# Interface edits in a minibinder against a bacterial ECF-type sigma factor

The binder covered a largely helical surface in the C-terminal part of a bacterial RNA polymerase ECF-type sigma factor, where a leucine-rich stretch lay beside polar and basic side chains. It was a 69-residue minibinder with two helices, a connecting loop and a short tail.

Target sequence: MITEDSRLLKGMKEEDNASFKAVYDKYAKALFFYAHNIIKDRAVCEDIIQEVFISLWSKRKSNTITSLKPYLFQAVKYQIFNHFRNNKFSKEDLTRLNIIDVSMNVSQKLEYSELDQIIRDYVAKLPKRCRHIFVLSRYQHKSNKEIAEELEISVQAVKNQISKALAFLRSNLQLEDAVFLCLVLLH

Starting binder sequence: SEAEEELEEAKRRLLAAKLRFVRLMNRYREENGGDKPVKDFPEEQRRELREALNDVIEKAEEEVMAKDD

Predicted complex (target, then binder):
């Protein structure tokens, strides 16, 4: 089944401005709230969101985005990192910068697509049902109730499957990759 | 509401566990010269990092269970 996001991605590659506007309308508010929970400066967050969308449009034909929502959230995280590197901030902000620096040093990679692939590789090792629910919850940011309705299972079954995924990560996650998990997936 | 308070507490505990893990990682990275791969840290340091990471995952599970239906 073709998803709405897949349709929007195709439209943007065909230079359809309505598709780009629809992506912005769909995601900008959620991305802003995410950034604002980390950077408590509204103007900075607005600039970050604008830069993410300018970059998305600019690279619409040359990128290989397969899933729009995770791409946008990771792009915002990267812009947050750049902001901290370029500006003086509080001790808590410097701690967040240290988290990002440790992650990059451990991986010896700075590109978003490479970091995203590391985490996707772990997710791919989850059992099929467990993986599906974990992706809906953590990548697509759906509530337990929304997932339960979509999959026609109980909310408790959704919670149990997410817990199973977390147990798998406990057993299999390498320490080198773990800071990314803390920043990217567990919020 | 009481359910909302429980979720906010679970989120706060998760954030604290994350900060504790990252601070420990930063400390041990510094103690090992900054360039050493984590896999090459002393075994005791790796064990402590694993315990802190397990705490993060436990708190993440608690947050999942605290979310509203």

All structures and binding outcomes were computed, reflecting the predicted quality of the interface without experimental support. Each step edited the working design, meaning the best binder up to that point. Below, residues numbered up to 69 belong to the binder, and all higher numbers belong to the target.

## Both helices and the connecting loop

The first step combined p.Lys18Pro and p.Val64Glu. In helix 1, Lys18 had rested against target Cys182 and Leu186, hydrogen-bonding to the latter's backbone; in helix 2, Val64 had touched Lys159 and Ile162. The pair was predicted to weaken binding and was dropped. Glu64 formed a salt bridge with Arg138 and a hydrogen bond to Asn144, while Pro18 reached Ile99 but lost Leu186. Proline lacks a backbone amide hydrogen, so helix strain may have outweighed the polar gains.

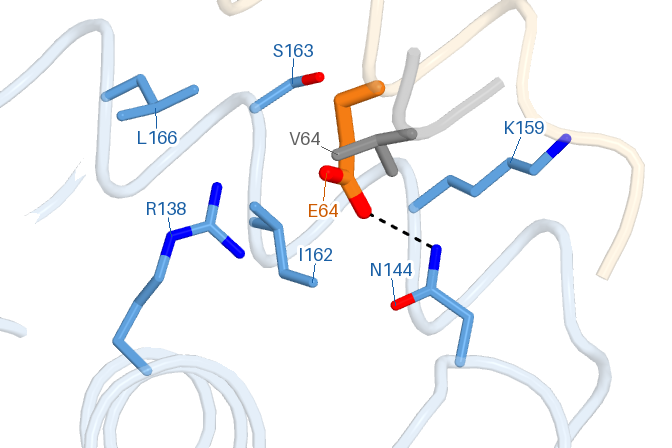
The p.Val64Glu edit, with the old side chain gray, the new one orange, and target residues including Arg138, Asn144 and Ile162 blue. Each close-up shows one of several predicted models, with close polar atoms joined by dashes; the discussion ignores those that don't recur across predictions.

Next came p.Lys39Arg in the loop and p.Arg50Ile in helix 2. The Lys39 backbone had bonded to target Glu176, while Arg50 had touched Leu175 and bonded to the Leu173 backbone. With both edits, affinity was expected to decrease, and neither was kept. Arg39 gained a salt bridge with Glu176. Ile50 retained Leu175, but its side chain could not hydrogen-bond, a plausible cost.

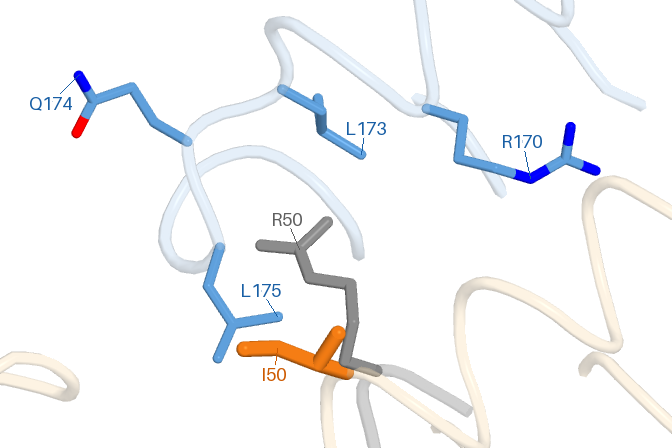
The p.Arg50Ile edit beside target Arg170, Leu173 and Leu175.

The following step paired p.Arg50Ile with p.Val22Leu, at a helix 1 position that had only grazed target Ile99. For a binder carrying both, predicted affinity fell, so the starting design stood. Leu22 reached Val102 and Val179, but the bond to Leu173 disappeared again. The repeated setback suggested that position 50 suited a polar side chain, although isoleucine was never tested alone.

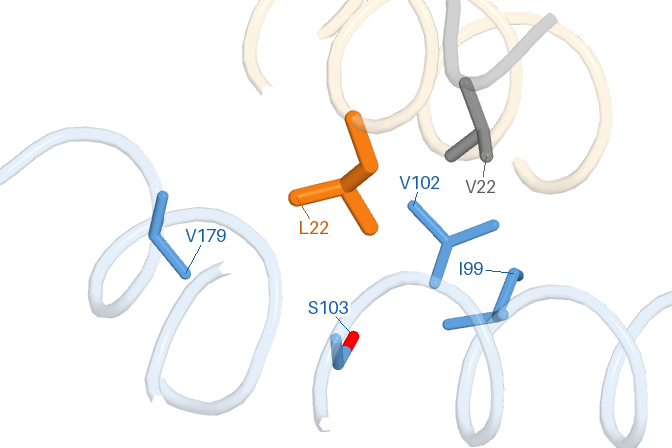
The p.Val22Leu edit near target Ile99, Val102 and Val179.

The edits p.Val38Ile and p.Val64Tyr enlarged a loop valine lying against target Leu175 and Glu176, and the valine beside Lys159 and Ile162. They weakened modelled binding and were discarded. Ile38 kept the same partners, whereas Tyr64 exchanged Lys159 for Leu166 and bonded to Asn144 through its backbone. The ring may have been too bulky here, although the contacts showed no clear defect.

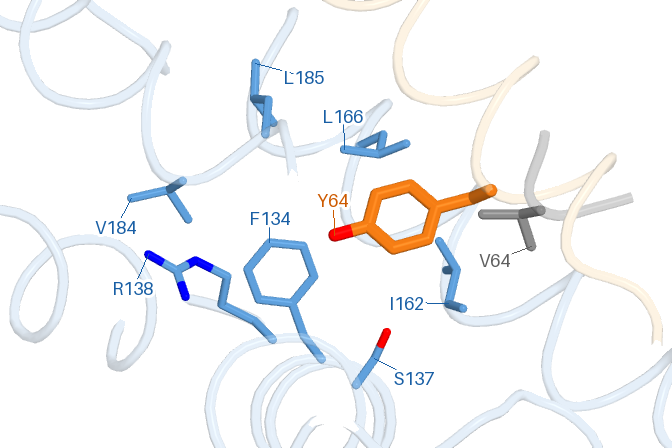
The p.Val64Tyr edit among target Arg138, Ile162 and Leu166.

Another step introduced p.Lys18Trp, p.Val22Ile and p.Glu63Gln. Lys18 had engaged target Cys182 and Leu186, while Val22 and Glu63 had skimmed Ile99 and Arg138, respectively. With these edits, affinity was expected to stay about level, and the working design was retained. The binder shifted: Trp18 added Phe84, Ile22 met Ile99 and Val179, and Gln63 hydrogen-bonded to Arg138 and His187. The added contacts left the lack of improvement unexplained.

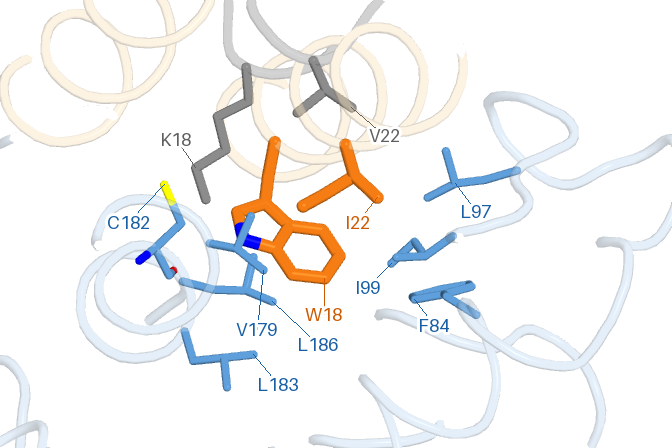
The p.Lys18Trp and p.Val22Ile edits with target Phe84, Ile99, Cys182 and Leu186.

## Helix 2, the tail and the flank of helix 1

At the binder's C-terminal end, p.Met65Trp accompanied p.Lys67Arg. Both old residues had bonded through their backbones to target Lys159; Met65 also leaned on it, and Lys67 sat near the like-charged Arg138. For a binder carrying this pair, predicted affinity rose, and it became the working design. Trp65 added contact with Gln156 and a hydrogen bond to Ser163, while Arg67 bonded to Ser137 and touched Asn144. The indole's broad face and hydrogen-bond donor probably suited this polar patch, though either edit could have been responsible.

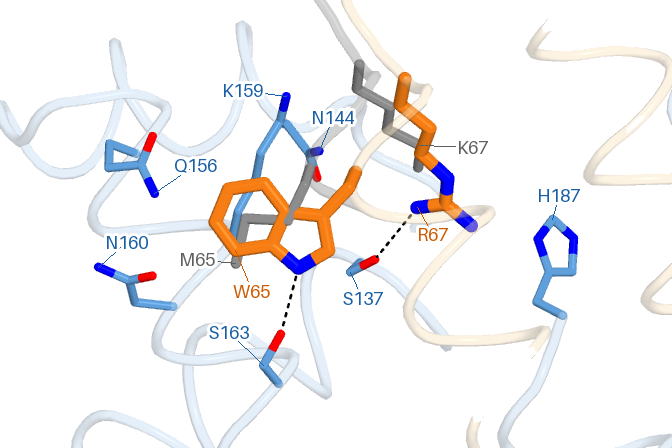
The p.Met65Trp and p.Lys67Arg edits with target Ser137, Asn144, Gln156, Lys159 and Ser163.

Helix 2 then received p.Glu58Met and p.Glu61Asp. Glu58 had no stable partner, and Glu61 now only brushed target Ser163 and Leu166. The edits left predicted binding essentially unchanged and were not adopted. Met58 remained unengaged, while Asp61 touched both target residues and hydrogen-bonded to Ser163. Either acid appeared acceptable at position 61.

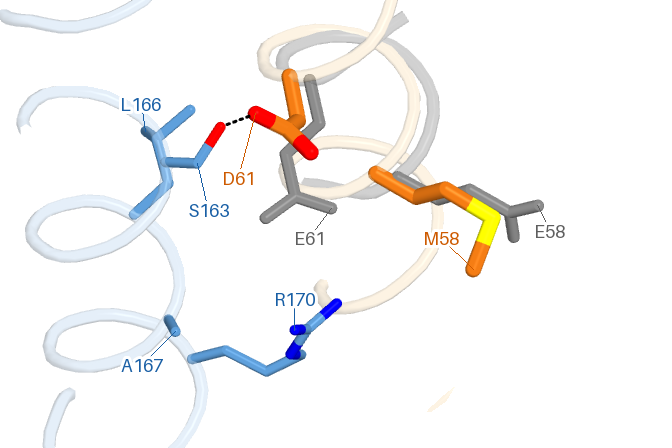
The p.Glu61Asp and p.Glu58Met edits with target Ser163, Leu166 and Arg170.

In helix 1, p.Leu15Phe was tried with p.Val22Leu. Leu15 had lain along target Glu92, Thr95, Arg96 and Ile99, and Val22 against Ile99, Val102 and Cys182. With these larger residues, affinity was expected to stay roughly put, so the working design stood. Phe15 met Lys91, Leu94 and Thr95, Leu22 met Leu94 and Val179, and binder Arg12 lost its salt bridge to Glu92. One set of contacts had apparently replaced a comparable one.

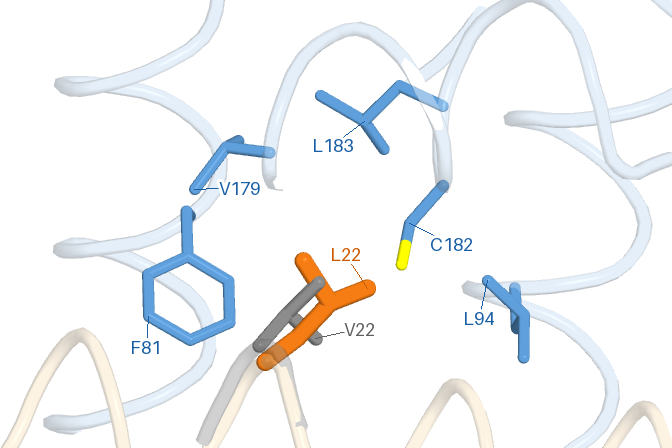
The p.Val22Leu edit near target Leu94 and Val179, with the old binder superimposed on the new pose.

The next edits were p.Arg29Phe and p.Trp65Arg. Arg29, late in helix 1, had touched target Val106 and Gln108 and bonded to the Val106 backbone; Trp65 had engaged Gln156, Lys159 and Ser163. For a binder carrying both, predicted affinity fell sharply, and they were rejected. Phe29 kept only its packing against Val106, and Arg65 scarcely reached Lys159. Replacing the indole with a positive charge beside a lysine was probably costly, though the losses at position 29 may also have mattered.

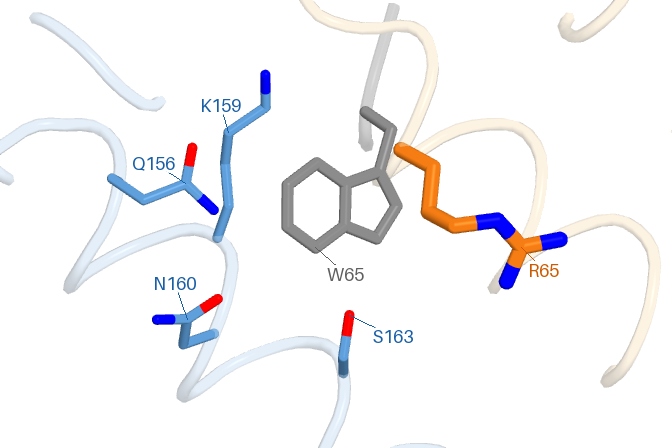
The p.Trp65Arg edit beside target Gln156, Lys159 and Ser163.

One step joined p.Arg46Ser in helix 2 with p.Asp68Ala and p.Asp69Glu in the tail. Arg46 and Asp69 had marginal contact with target Leu175 and Lys159, respectively, whereas Asp68 had hydrogen-bonded to the backbones of Asn144 and Lys145. The set greatly weakened modelled binding and was dropped. Ala68 had no lasting partner, and Ser46 and Glu69 made only glancing contacts. Losing the aspartate's hold on the target backbone seemed the likeliest cause, but was not isolated.

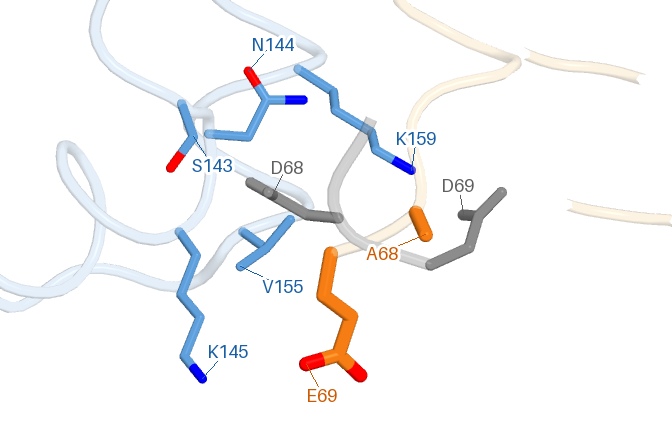
The p.Asp69Glu and p.Asp68Ala edits near target Asn144, Lys145 and Lys159.

## The central helical face and its margins

The edits p.Leu19Ala and p.Leu53Lys removed a leucine from each helix. Leu19 had contacted target Thr95, Asn98 and Ile99, and Leu53 had contacted Leu175 and Ala178. With both replaced, affinity was expected to change little, and neither edit was carried forward. Ala19 still touched Ile99, while Lys53 kept Ala178 and bonded to the Arg170 backbone. Lysine's hydrocarbon stem may have partly stood in for leucine.

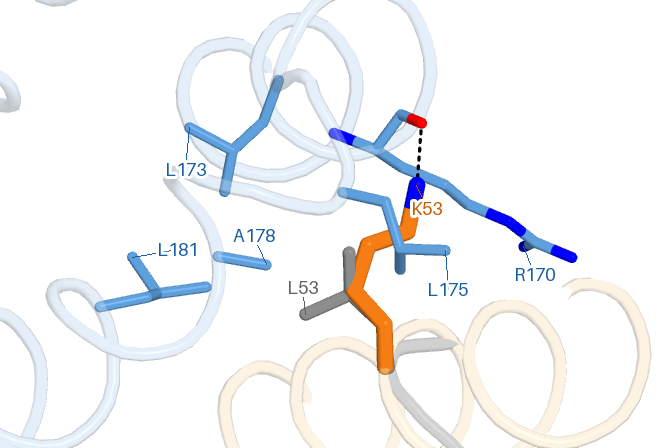
The p.Leu53Lys edit with target Arg170, Leu175 and Ala178.

Then p.Phe21Tyr was combined with p.Glu61Gln. Phe21 had sat on target Leu175, Ala178 and Val179, while Glu61 had lightly touched Ser163 and Leu166. For a binder carrying these edits, computed affinity fell, and they were set aside. Tyr21 bonded to the Leu175 backbone and Gln61 to Ser163, but bonds from Lys18 to Leu186 and from Arg67 to Lys159 vanished. Those losses, or burial of a hydroxyl in a nonpolar patch, may have outweighed the gains.

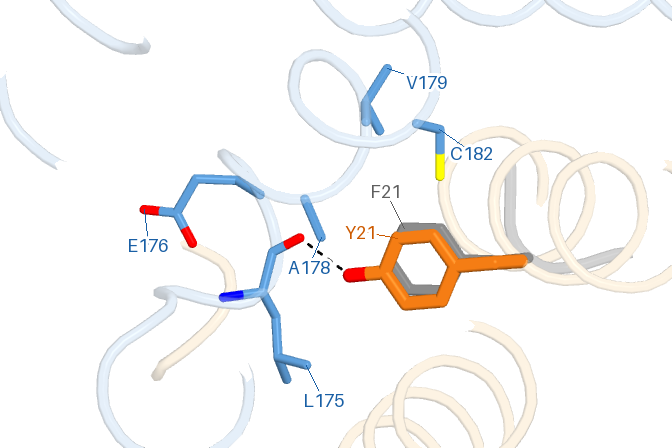
The p.Phe21Tyr edit against target Leu175, Ala178, Val179 and Cys182.

Helix 1 next received p.Lys18Ser and p.Arg23Ala. Lys18 had touched target Ile99, Cys182 and Leu186, bonding to the Leu186 backbone, while Arg23 had hardly reached Asn98 and Val102. The pair was predicted to strengthen binding and entered the working design. Ser18 kept Cys182 and Leu186 without that bond, binder Leu14 settled onto Leu185 and Leu186, and Leu15 also reached Leu186. Shorter side chains possibly allowed closer leucine packing, although the edits' contributions were not separated.

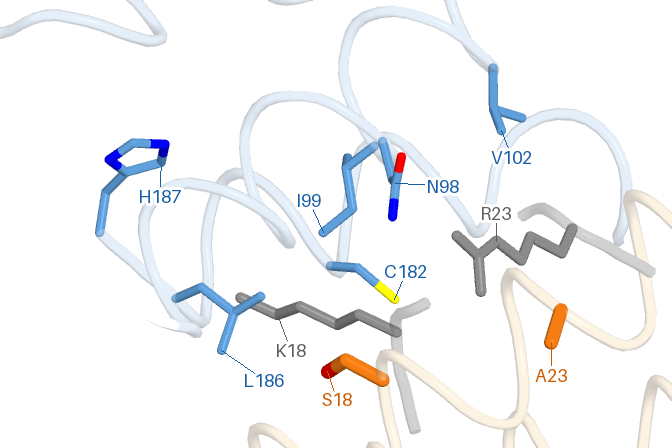
The p.Lys18Ser and p.Arg23Ala edits with target Asn98, Val102, Cys182 and Leu186.

The following step comprised p.Arg50Glu, p.Val64Ala and the reversion p.Arg67Lys. Arg50 had touched target Leu175 and bonded to the Arg170 and Leu173 backbones. Val64 had contacted Asn144, Lys159 and Ile162, and Arg67 had engaged Ser137 and Asn144. With these edits, affinity was expected to increase, and all three were kept. Glu50 formed a salt bridge with Arg170 and retained Leu175, Ala64 kept Ile162 and Asn144, and Lys67 paired backbone to backbone with Asn144. Complementary charge at position 50 and reduced bulk at 64 were both plausible contributors.

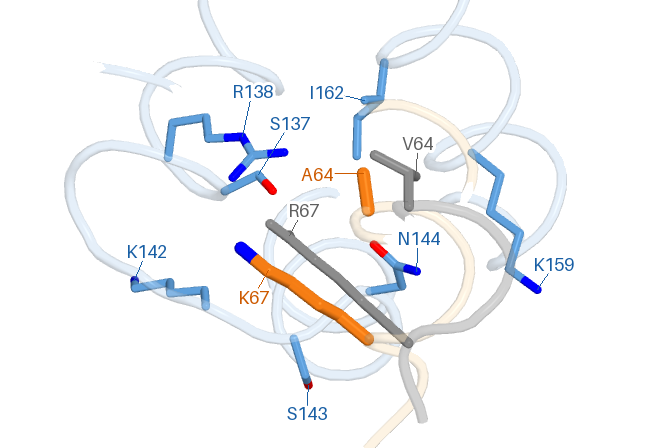
The p.Arg67Lys and p.Val64Ala edits among target Arg138, Asn144, Lys159 and Ile162.

Back in helix 1, p.Leu14Pro and p.Leu19Ala replaced one leucine touching target Leu185 and Leu186 and another touching Thr95. For a binder carrying both, predicted affinity fell, and the working design stayed. Pro14 lost steady contact, while Ala19 met Ile99. Because Ala19 had been tolerated earlier, lost packing or helix distortion from proline seemed the likelier explanation.

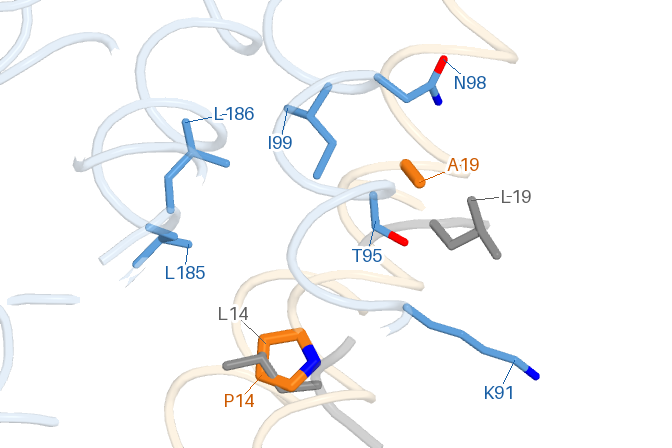
The p.Leu19Ala and p.Leu14Pro edits with target Thr95, Ile99, Leu185 and Leu186.

A further step combined p.Leu15Ala, p.Leu19Tyr and p.Lys39Arg. Leu15 had touched target Glu92, Thr95 and Leu186, Leu19 had touched Thr95, and Lys39 now lacked a stable partner. The edits left predicted binding about the same and were not retained. Ala15 kept only Glu92, Tyr19 grazed Thr95 and Asn98, and Arg39 stayed unengaged. These positions therefore appeared tolerant.

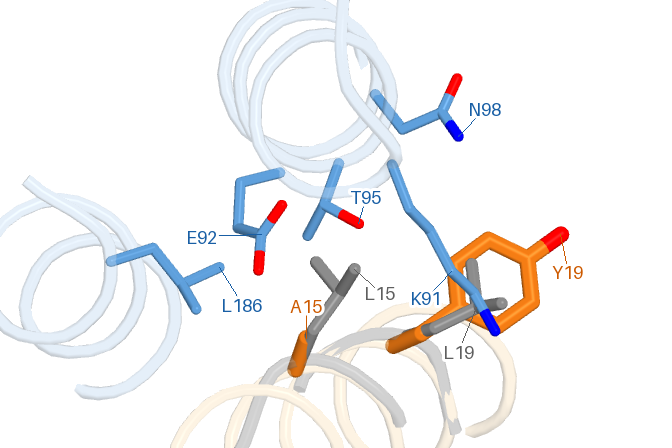
The p.Leu15Ala and p.Leu19Tyr edits near target Glu92, Thr95 and Asn98.

## The interface as a whole

The best design carried p.Lys18Ser, p.Arg23Ala, p.Arg50Glu, p.Val64Ala and p.Met65Trp, with position 67 back at lysine. Its interface was modelled with confidence, and its predicted binding was far better than that of the starting design.

Final binder sequence: SEAEEELEEAKRRLLAASLRFVALMNRYREENGGDKPVKDFPEEQRRELEEALNDVIEKAEEEAWAKDD

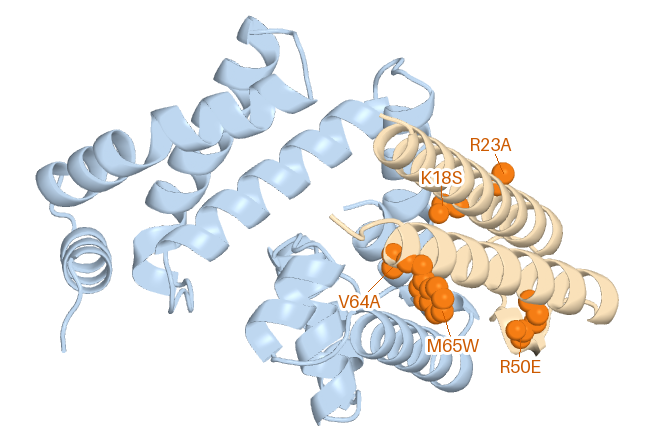
The whole final complex, with the target pale blue, the binder pale orange, and side chains that differ from the start as orange spheres.

Because edits always came in groups, preferences at single positions remained inferences. Over the target's hydrophobic stretch, the predictions favored nonpolar side chains: Leu14 against Leu185 and Leu186, Phe21 on Leu175, Ala178 and Val179, and Val38 and Leu49 around Leu175. Over the polar, basic region, they favored an acid at position 50 facing Arg170, tryptophan at 65 beside Lys159 and Ser163, and aspartate at 68 engaging Asn144, Lys145 and Lys159. Small residues were preferred at 18 and 64, and possibly 23, while positions 15, 19, 22 and 58 accepted variation. The predictions argued against proline in helix 1, tyrosine at 21, isoleucine at 50, larger residues at 64, arginine at 65 and removal of the Asp68 side chain.